The target was the hydrogenase maturation factor HypA from Bacillaceae: MHEMALMGEIVHLIEQDARSKEMKQVKKVELLVGTLSNVLPDALQFAFDVYKVQADNCLTADAELVIHMERARAICAICGKEYEPATKITQCPTCLLPSGNIVAGETFRILAYEGSLTT

The starting binder was a nanobody: QVQLVESGGGLVQPGGSLRLSCVASGFTSSYANMNWFRQAPGKEREFVAGVRAGGGSTYYADSVKGRFTVSRDDAKNTVYLQMNSLKPEDTGVYYCKRYDRLTGERLWGQGTQVTVSS

The two are predicted to dock like this:
Amino acid sequence: MHEMALMGEIVHLIEQDARSKEMKQVKKVELLVGTLSNVLPDALQFAFDVYKVQADNCLTADAELVIHMERARAICAICGKEYEPATKITQCPTCLLPSGNIVAGETFRILAYEGSLTT
Amino acid sequence: QVQLVESGGGLVQPGGSLRLSCVASGFTSSYANMNWFRQAPGKEREFVAGVRAGGGSTYYADSVKGRFTVSRDDAKNTVYLQMNSLKPEDTGVYYCKRYDRLTGERLWGQGTQVTVSS
């Protein structure tokens, strides 16, 4: 599953960063996920819960995943109208042409995590 | 040199029982989480059961809940997997894994074969 591989990379990167800062465990992970990022939030949550149960990583037993959604935005190259597209292949609602340039909503990144000083 | 050595695998009939052991040598740590994974032919390695360090909680894959019990004896540097009511679907190589919470170090054992067949 695509989100399982993504979550594995996220947990790995967070663990490397946390240990460089002398943190032993991670109890909270915050992600920013764009509506056009091609990433399913429910599948990310499932993947997080799988890694949490395996306990072969830095996540605590009660670790929390928080997913923040980034709303999509497009700007028409013809008329300049700003609108919220449903897909990456998008039509300007005024021009009725595929003239929209995506300017937001494709993000997928780690916003923050919270470490624990206890082992 | 730190090693994990699994034992207790074998051939057993459906409904039977086996007890796997994983002995750690050259290292003791109350901060290690200990896990069992298994791998069937042609499949990916999957989580079976685990016990967190410090007298911590045990966790089980849904497919083994109620049938398998994981435990540890820190005085013997050993973790156990008691497998009851074995099914053909439980067939595979069972691996012990250690995660050191202090260092982040991961260590796998060599595996022990479990075959459930009539």
């Amino acid at each position: 599953m695509h989100e399982m591989a993504l979550m594995g990379e996220i947990v790995h990167l967070i663990e490397q960063d946390a240990r460089s800062k002398e943190m032993k465990q991670v109890k909270k992970v915050e992600l920013l996920v764009g509506t056009l990022s091609n990433v399913l939030p429910d599948a990310l949550q499932f993947a997080f819960d799988v890694y949490k149960v395996q306990a072969d990583n830095c996540l605590t037993a009660d670790a929390e995943l928080v997913i923040h959604m980034e709303r999509a935005r497009a700007i028409c190259a013809i008329c300049g109208k700003e609108y919220e597209p449903a897909t990456k292949i998008t039509q300007c609602p005024t021009c009725l042409l595929p003239s929209g340039n995506i300017v937001a909503g494709e993000t997928f990144r780690i916003l923050a995590y919270e470490g624990s000083l206890t082992t | 040199q730190v090693q994990l050595v699994e034992s207790g695998g074998g051939l057993v009939q459906p409904g039977g029982s086996l007890r796997l052991s994983c002995v750690a040598s050259g290292f003791t740590s109350s901060y290690a989480n200990m896990n069992w994974f298994r791998q069937a032919p042609g499949k990916e390695r999957e989580f079976v059961a685990g016990v967190r360090a410090g007298g911590g909680s045990t966790y089980y894959a849904d497919s083994v809940k109620g049938r398998f019990t994981v435990s540890r004896d820190d005085a013997k540097n050993t973790v156990y997997l008691q497998m009851n009511s074995l099914k053909p679907e439980d067939t595979g190589v069972y691996y012990c894994k250690r995660y050191d919470r202090l260092t982040g170090e991961r260590l796998w054992g060599q595996g022990t074969q479990v075959t459930v067949s009539s």

The site on HypA centred on the helical residues K52, V53 and Q54 and the loop that follows, from A55 to A61. It also took in E15 and R19 on a helix, K24 and Q25 on a strand, and T119 at the end of the chain. The nanobody met this surface with all three CDRs and with framework residues F37 and F47. Numbering runs sequentially along each chain and follows no antibody scheme.

All structures and outcomes here were computed, and no affinity was measured. Each mutant was made from the running best, initially the starting nanobody, and compared with it. Swaps always name binder residues.

N33F altered a CDR1 asparagine that hydrogen-bonded to the backbone of target A55. Predicted binding was greatly reduced, and the mutant could not be placed reliably on HypA. Phenylalanine has no polar group for that bond, and its ring may have been too large to sit so close to the target's main chain.

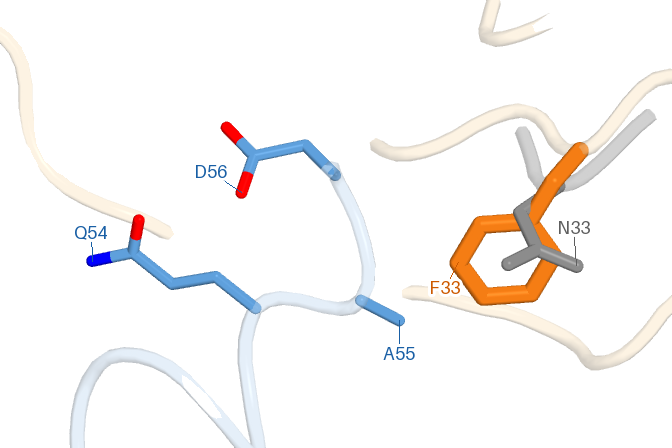
N33F is laid onto the earlier pose near target Q54, A55 and D56, with the old side chain gray, the new one orange and target residues blue. The close-ups each come from a single predicted structure, whose polar contacts are dashed; the description keeps to bonds found in a majority of the models.

N35T+Y99W+G104D changed CDR1 and CDR3 together. Binder N35 hydrogen-bonded to the backbone of target Q54, while G104 only grazed target E15 and R19. Binder Y99 hydrogen-bonded to target E15 and R19 and packed against E15, D56 and N57. The mutant ranked far lower and gave no dependable pose. Threonine has a shorter reach than asparagine, tryptophan lacks the tyrosine hydroxyl, and aspartate could repel target E15, but these possible causes could not be separated.

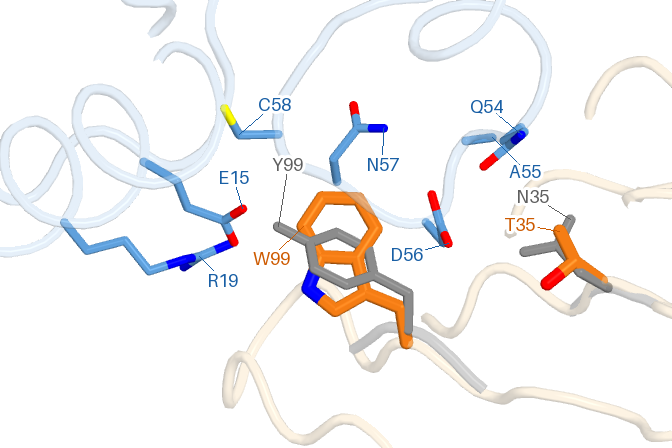
Y99W and N35T are overlaid on the earlier pose, with target E15, R19 and Q54 to C58.

Y59R replaced a CDR2 tyrosine that packed against target V53. Predicted affinity rose, and this mutant became the running best. The arginine still lay against V53 and added hydrogen bonds to the backbone of target V53 and Q54. Carbonyl groups near the end of a helix often lack partners, so a long side chain with a positive, hydrogen-donating tip probably suited this spot.

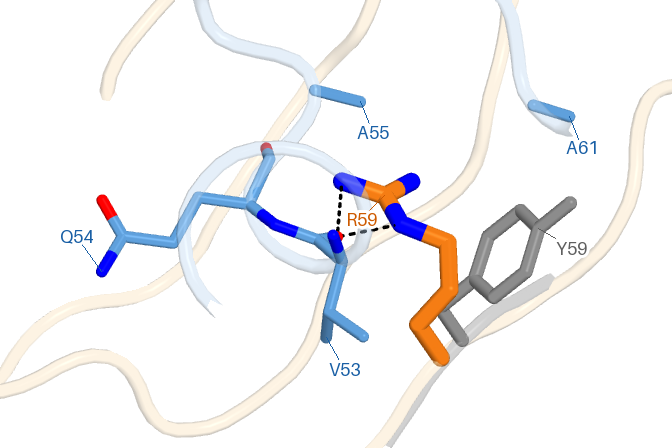
Y59R is shown with target V53, Q54, A55 and A61.

D100E lengthened a CDR3 acid that made only glancing contact with target R19. Predicted binding was essentially unchanged, and the swap was not kept. Glutamate touched R19 just as lightly, which suggested that conserving the charge at a peripheral position made little difference.

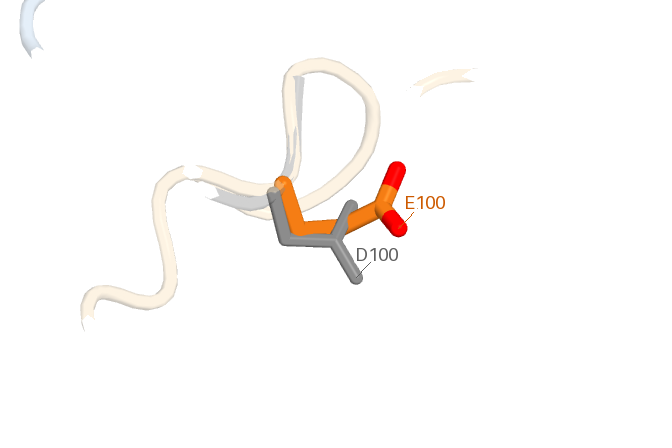
D100E is shown with no target residue close enough to be drawn.

R59V exchanged the arginine that packed on target V53 and bonded to the V53 and Q54 backbone. This mutant ranked lower. Valine kept the packing but could not form the hydrogen bonds, and new packing of binder N33 against target A55 did not compensate. The polar tip of the arginine therefore seemed to supply something that nonpolar contact alone did not.

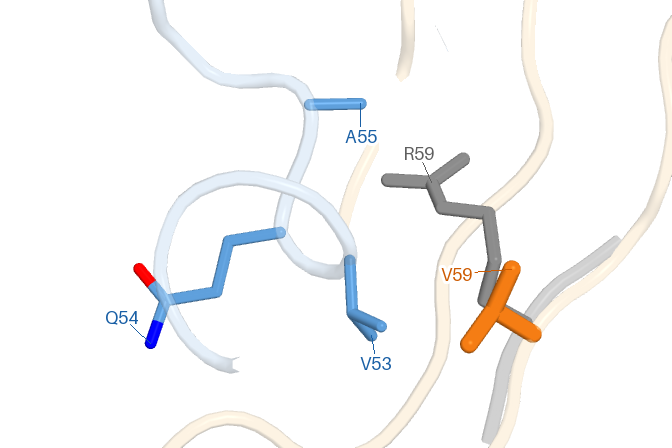
R59V is shown beside target V53, Q54 and A55.

R59K+Y99H+R106E changed the same arginine, the tyrosine bonded to target E15 and R19, and a CDR3 arginine. That residue, R106, formed a salt bridge with target E15 and a hydrogen bond to the backbone of target D56. The combination was predicted to be very damaging, and its binding mode was left uncertain. Reversing the charge beside E15 was a plausible cause, though the shorter ring at 99 could also have contributed. Lysine at 59 could not be judged on its own.

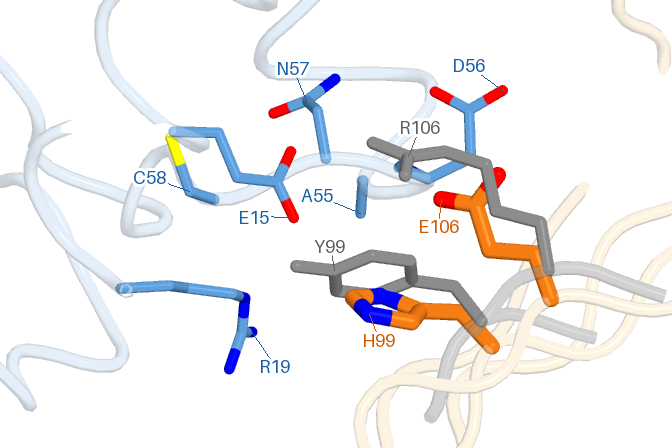
Y99H and R106E are superimposed on the earlier pose, near target E15, R19, D56 and N57.

N35W put the largest side chain in place of the asparagine bonded to the backbone of target Q54. Predicted affinity fell sharply, with no trustworthy pose to inspect. An indole probably could neither fit the space of a small amide nor reproduce its hydrogen-bond geometry.

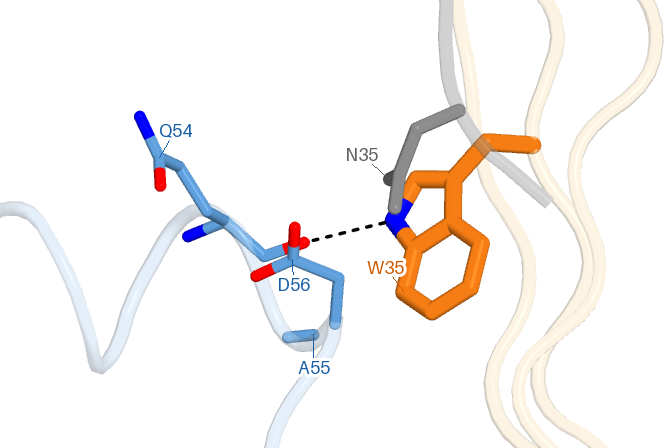
N35W is shown with target Q54, A55 and D56.

N35Y+K97I+Y99I altered that asparagine, the tyrosine beside target E15 and R19, and the CDR3 lysine that packed against target D56 and formed a salt bridge with it. The mutant ranked far below the running best and could not be docked with confidence. The isoleucines removed polar groups facing charged target residues, and tyrosine added bulk at 35. Any of these could have been responsible.

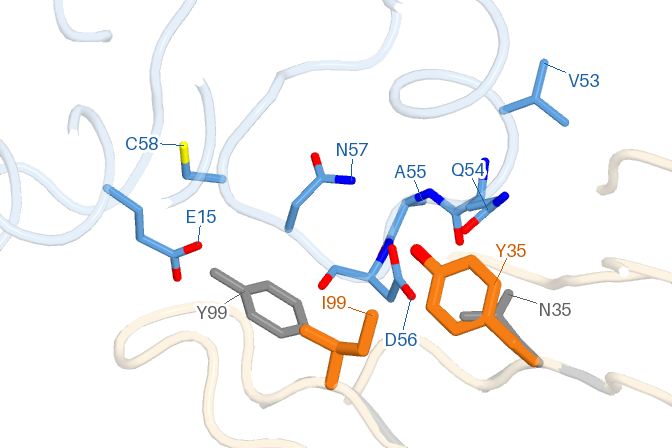
Y99I and N35Y are laid onto the earlier pose, with target E15 and V53 to C58.

Y99L changed only the tyrosine that bonded to target E15 and R19 and rested against E15, D56 and N57. Predicted binding was strongly reduced, and no reliable complex emerged. Leucine is hydrophobic but has neither a flat ring nor a hydroxyl. The position probably needed both packing and a polar tip, although this swap could not show which mattered more.

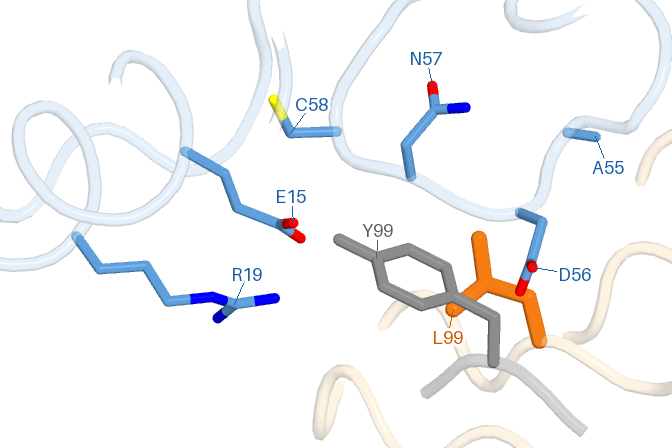
Y99L is shown among target E15, R19 and A55 to C58.

R59I placed isoleucine where arginine lay against target V53 and bonded to the V53 and Q54 backbone. The swap was predicted to be highly damaging. Like valine, isoleucine kept the V53 packing and lost the hydrogen bonds, again pointing to the value of those bonds. The contacts did not explain why it fared worse than valine.

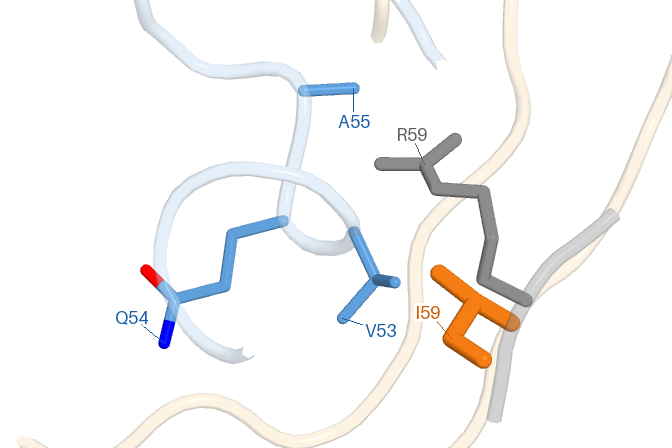
R59I is shown next to target V53, Q54 and A55.

N33Y put a hydroxyl-bearing ring in place of the asparagine bonded to the backbone of target A55. It ranked much lower, and its position on HypA was unresolved. Tyrosine can form hydrogen bonds, yet it fared as poorly as phenylalanine. Size and the placement of the polar group thus seemed to matter more than polarity alone.

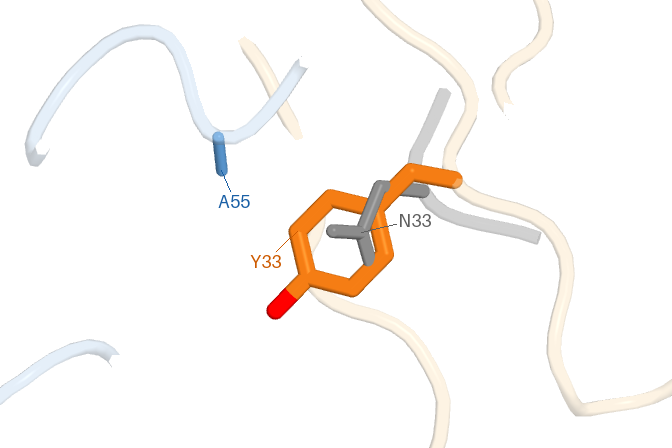
N33Y is overlaid on the earlier pose beside target A55.

R106H shortened the residue that paired with target E15 and bonded to the backbone of target D56. Predicted affinity fell steeply. Histidine packed on E15 and hydrogen-bonded to it, but the salt bridge and the D56 bond were gone. Elsewhere, binder F47, R52 and Y99 lost contacts with target V53, A61 and R19, respectively, while binder F37, R101 and G104 gained contacts with target D56, Q25 and R19. A short, mostly neutral ring apparently could not replace a long cation, and the interface shifted around it.

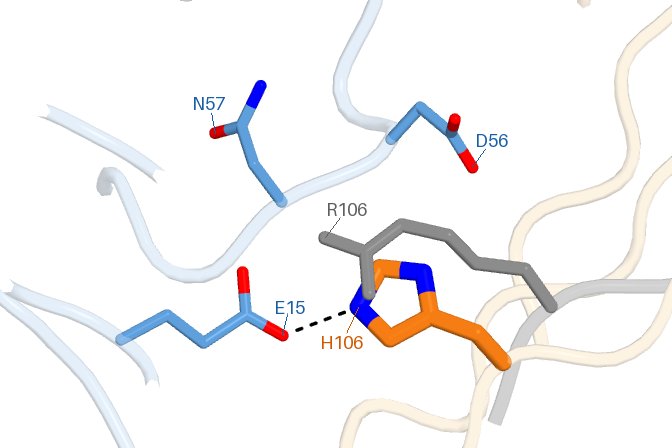
R106H is shown with target E15, D56 and N57.

R106E, this time alone, reversed the charge of the arginine that engaged target E15 and D56. Predicted binding was severely reduced, and no convincing pose was found. A carboxylate between these acidic residues would probably be repelled. This swap was sufficient for a large loss, so the earlier triple mutant containing it said little about its other swaps.

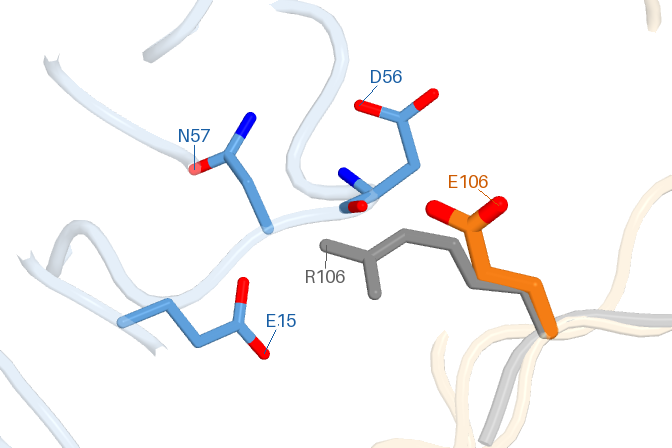
R106E is superimposed on the earlier pose, near target E15, D56 and N57.

R52Q changed a CDR2 arginine that hydrogen-bonded to the backbone of target K52 and packed against target A55 and A61. The mutant ranked far lower and had no well-defined pose. Glutamine can donate hydrogen bonds, but it is shorter and uncharged, and it may have been unable to reach the backbone while covering the alanines.

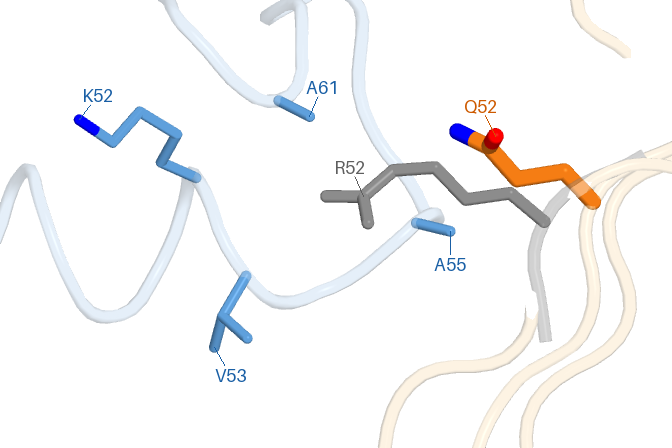
R52Q is shown with target K52, V53, A55 and A61.

K97R+L102S+T103D altered three CDR3 positions. In the running best, K97 packed on and formed a salt bridge with target D56, the backbone of L102 bonded to target R19, and T103 only brushed R19. The combination was predicted to be advantageous and became the new running best.

Binder R97 kept both kinds of contact with D56, the backbone of S102 bonded to target K24 instead of R19, and D103 remained marginal. Elsewhere, binder R52 gained a bond to the backbone of target L59, Y99 gained packing on target C58, and R101 gained packing on target Q25. The loop may have settled more closely onto HypA, but no single swap could be credited.

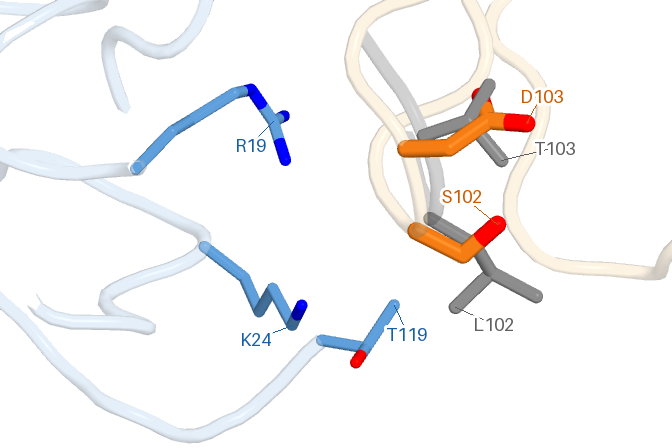
L102S and T103D are shown with target R19, K24 and T119.

Y99S+S102G+G104R was built on this new running best. Binder Y99 contacted target E15, R19, D56, N57 and C58, the S102 backbone bonded to target K24, and G104 lay just within reach of target E15 and R19. Predicted affinity fell a long way, and the pose became unreliable. Losing the ring at 99 was a likely cause, in line with the leucine result, although moving a glycine could also have disturbed the loop.

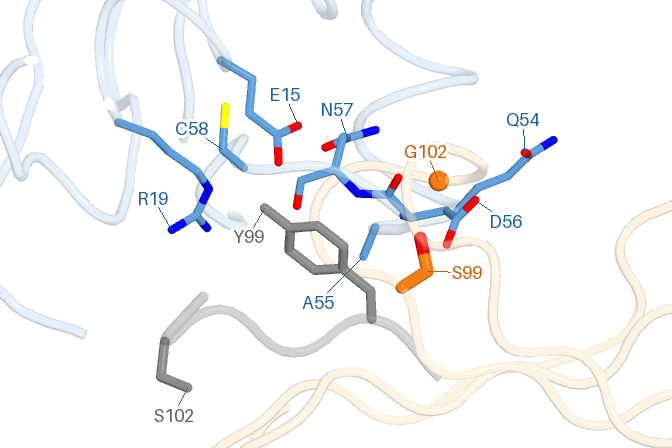
Y99S and S102G are laid onto the earlier pose, with target E15, R19 and Q54 to C58.

R52V+R101L+R106K replaced three binder arginines. R52 bonded to the backbone of target K52 and L59 and packed on A55 and A61. R101 bonded through its own backbone to target R19, packed on Q25 and T119, and bonded to the T119 backbone. R106 engaged target E15 and D56. The mutant ranked far lower.

Binder V52 only skimmed target A55, and L101 retained just the Q25 packing, whereas K106 preserved both the salt bridge and the backbone bond. The loss therefore more likely arose at 52 or 101, though the swaps were not tested separately.

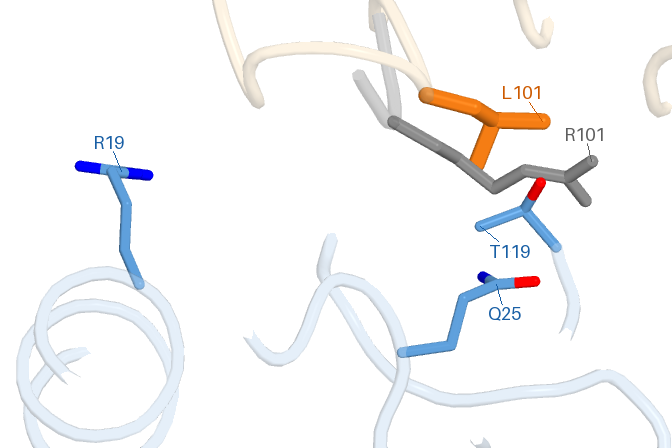
R101L is shown with target R19, Q25 and T119.

The best design overall carried Y59R+K97R+L102S+T103D. It ranked far higher than the starting nanobody, and its predicted interface was of moderate confidence.

Its sequence was: QVQLVESGGGLVQPGGSLRLSCVASGFTSSYANMNWFRQAPGKEREFVAGVRAGGGSTRYADSVKGRFTVSRDDAKNTVYLQMNSLKPEDTGVYYCRRYDRSDGERLWGQGTQVTVSS

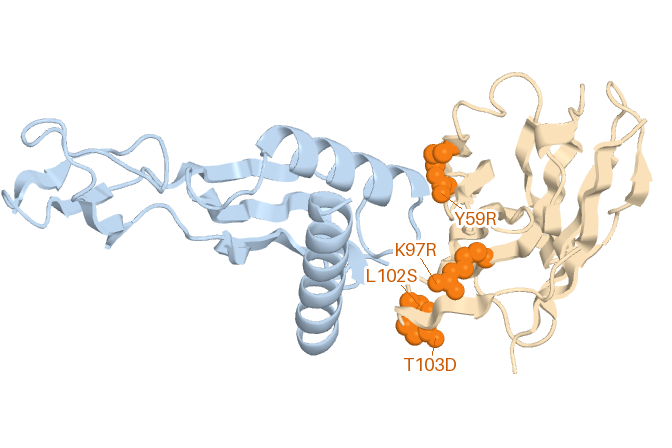
The whole final complex is shown with the target pale blue, the binder pale orange and the side chains that differ from the start as orange spheres.

Taken together, the predictions favored a binder that offered hydrogen bonds to the target's backbone from K52 to L59. The small amides of binder N33 and N35 suited the close approach to target A55 and Q54, while the long arginines at binder 52 and 59 combined backbone bonds with packing. On the charged part of the site, the predictions favored tyrosine at binder 99 against target E15 and R19, a long cation at 106 for target E15, and lysine or arginine at 97 for target D56. Binder R101 extended the interface to target Q25 and T119, though its contribution was never isolated.

The room for change appeared to lie at the edge of CDR3, where position 100 tolerated either acid and S102 and D103 were accepted together with R97. The predictions argued against aromatic bulk at 33 or 35, branched hydrophobic residues at 59, shorter side chains at 52, loss of the tyrosine at 99, and histidine or an acid at 106.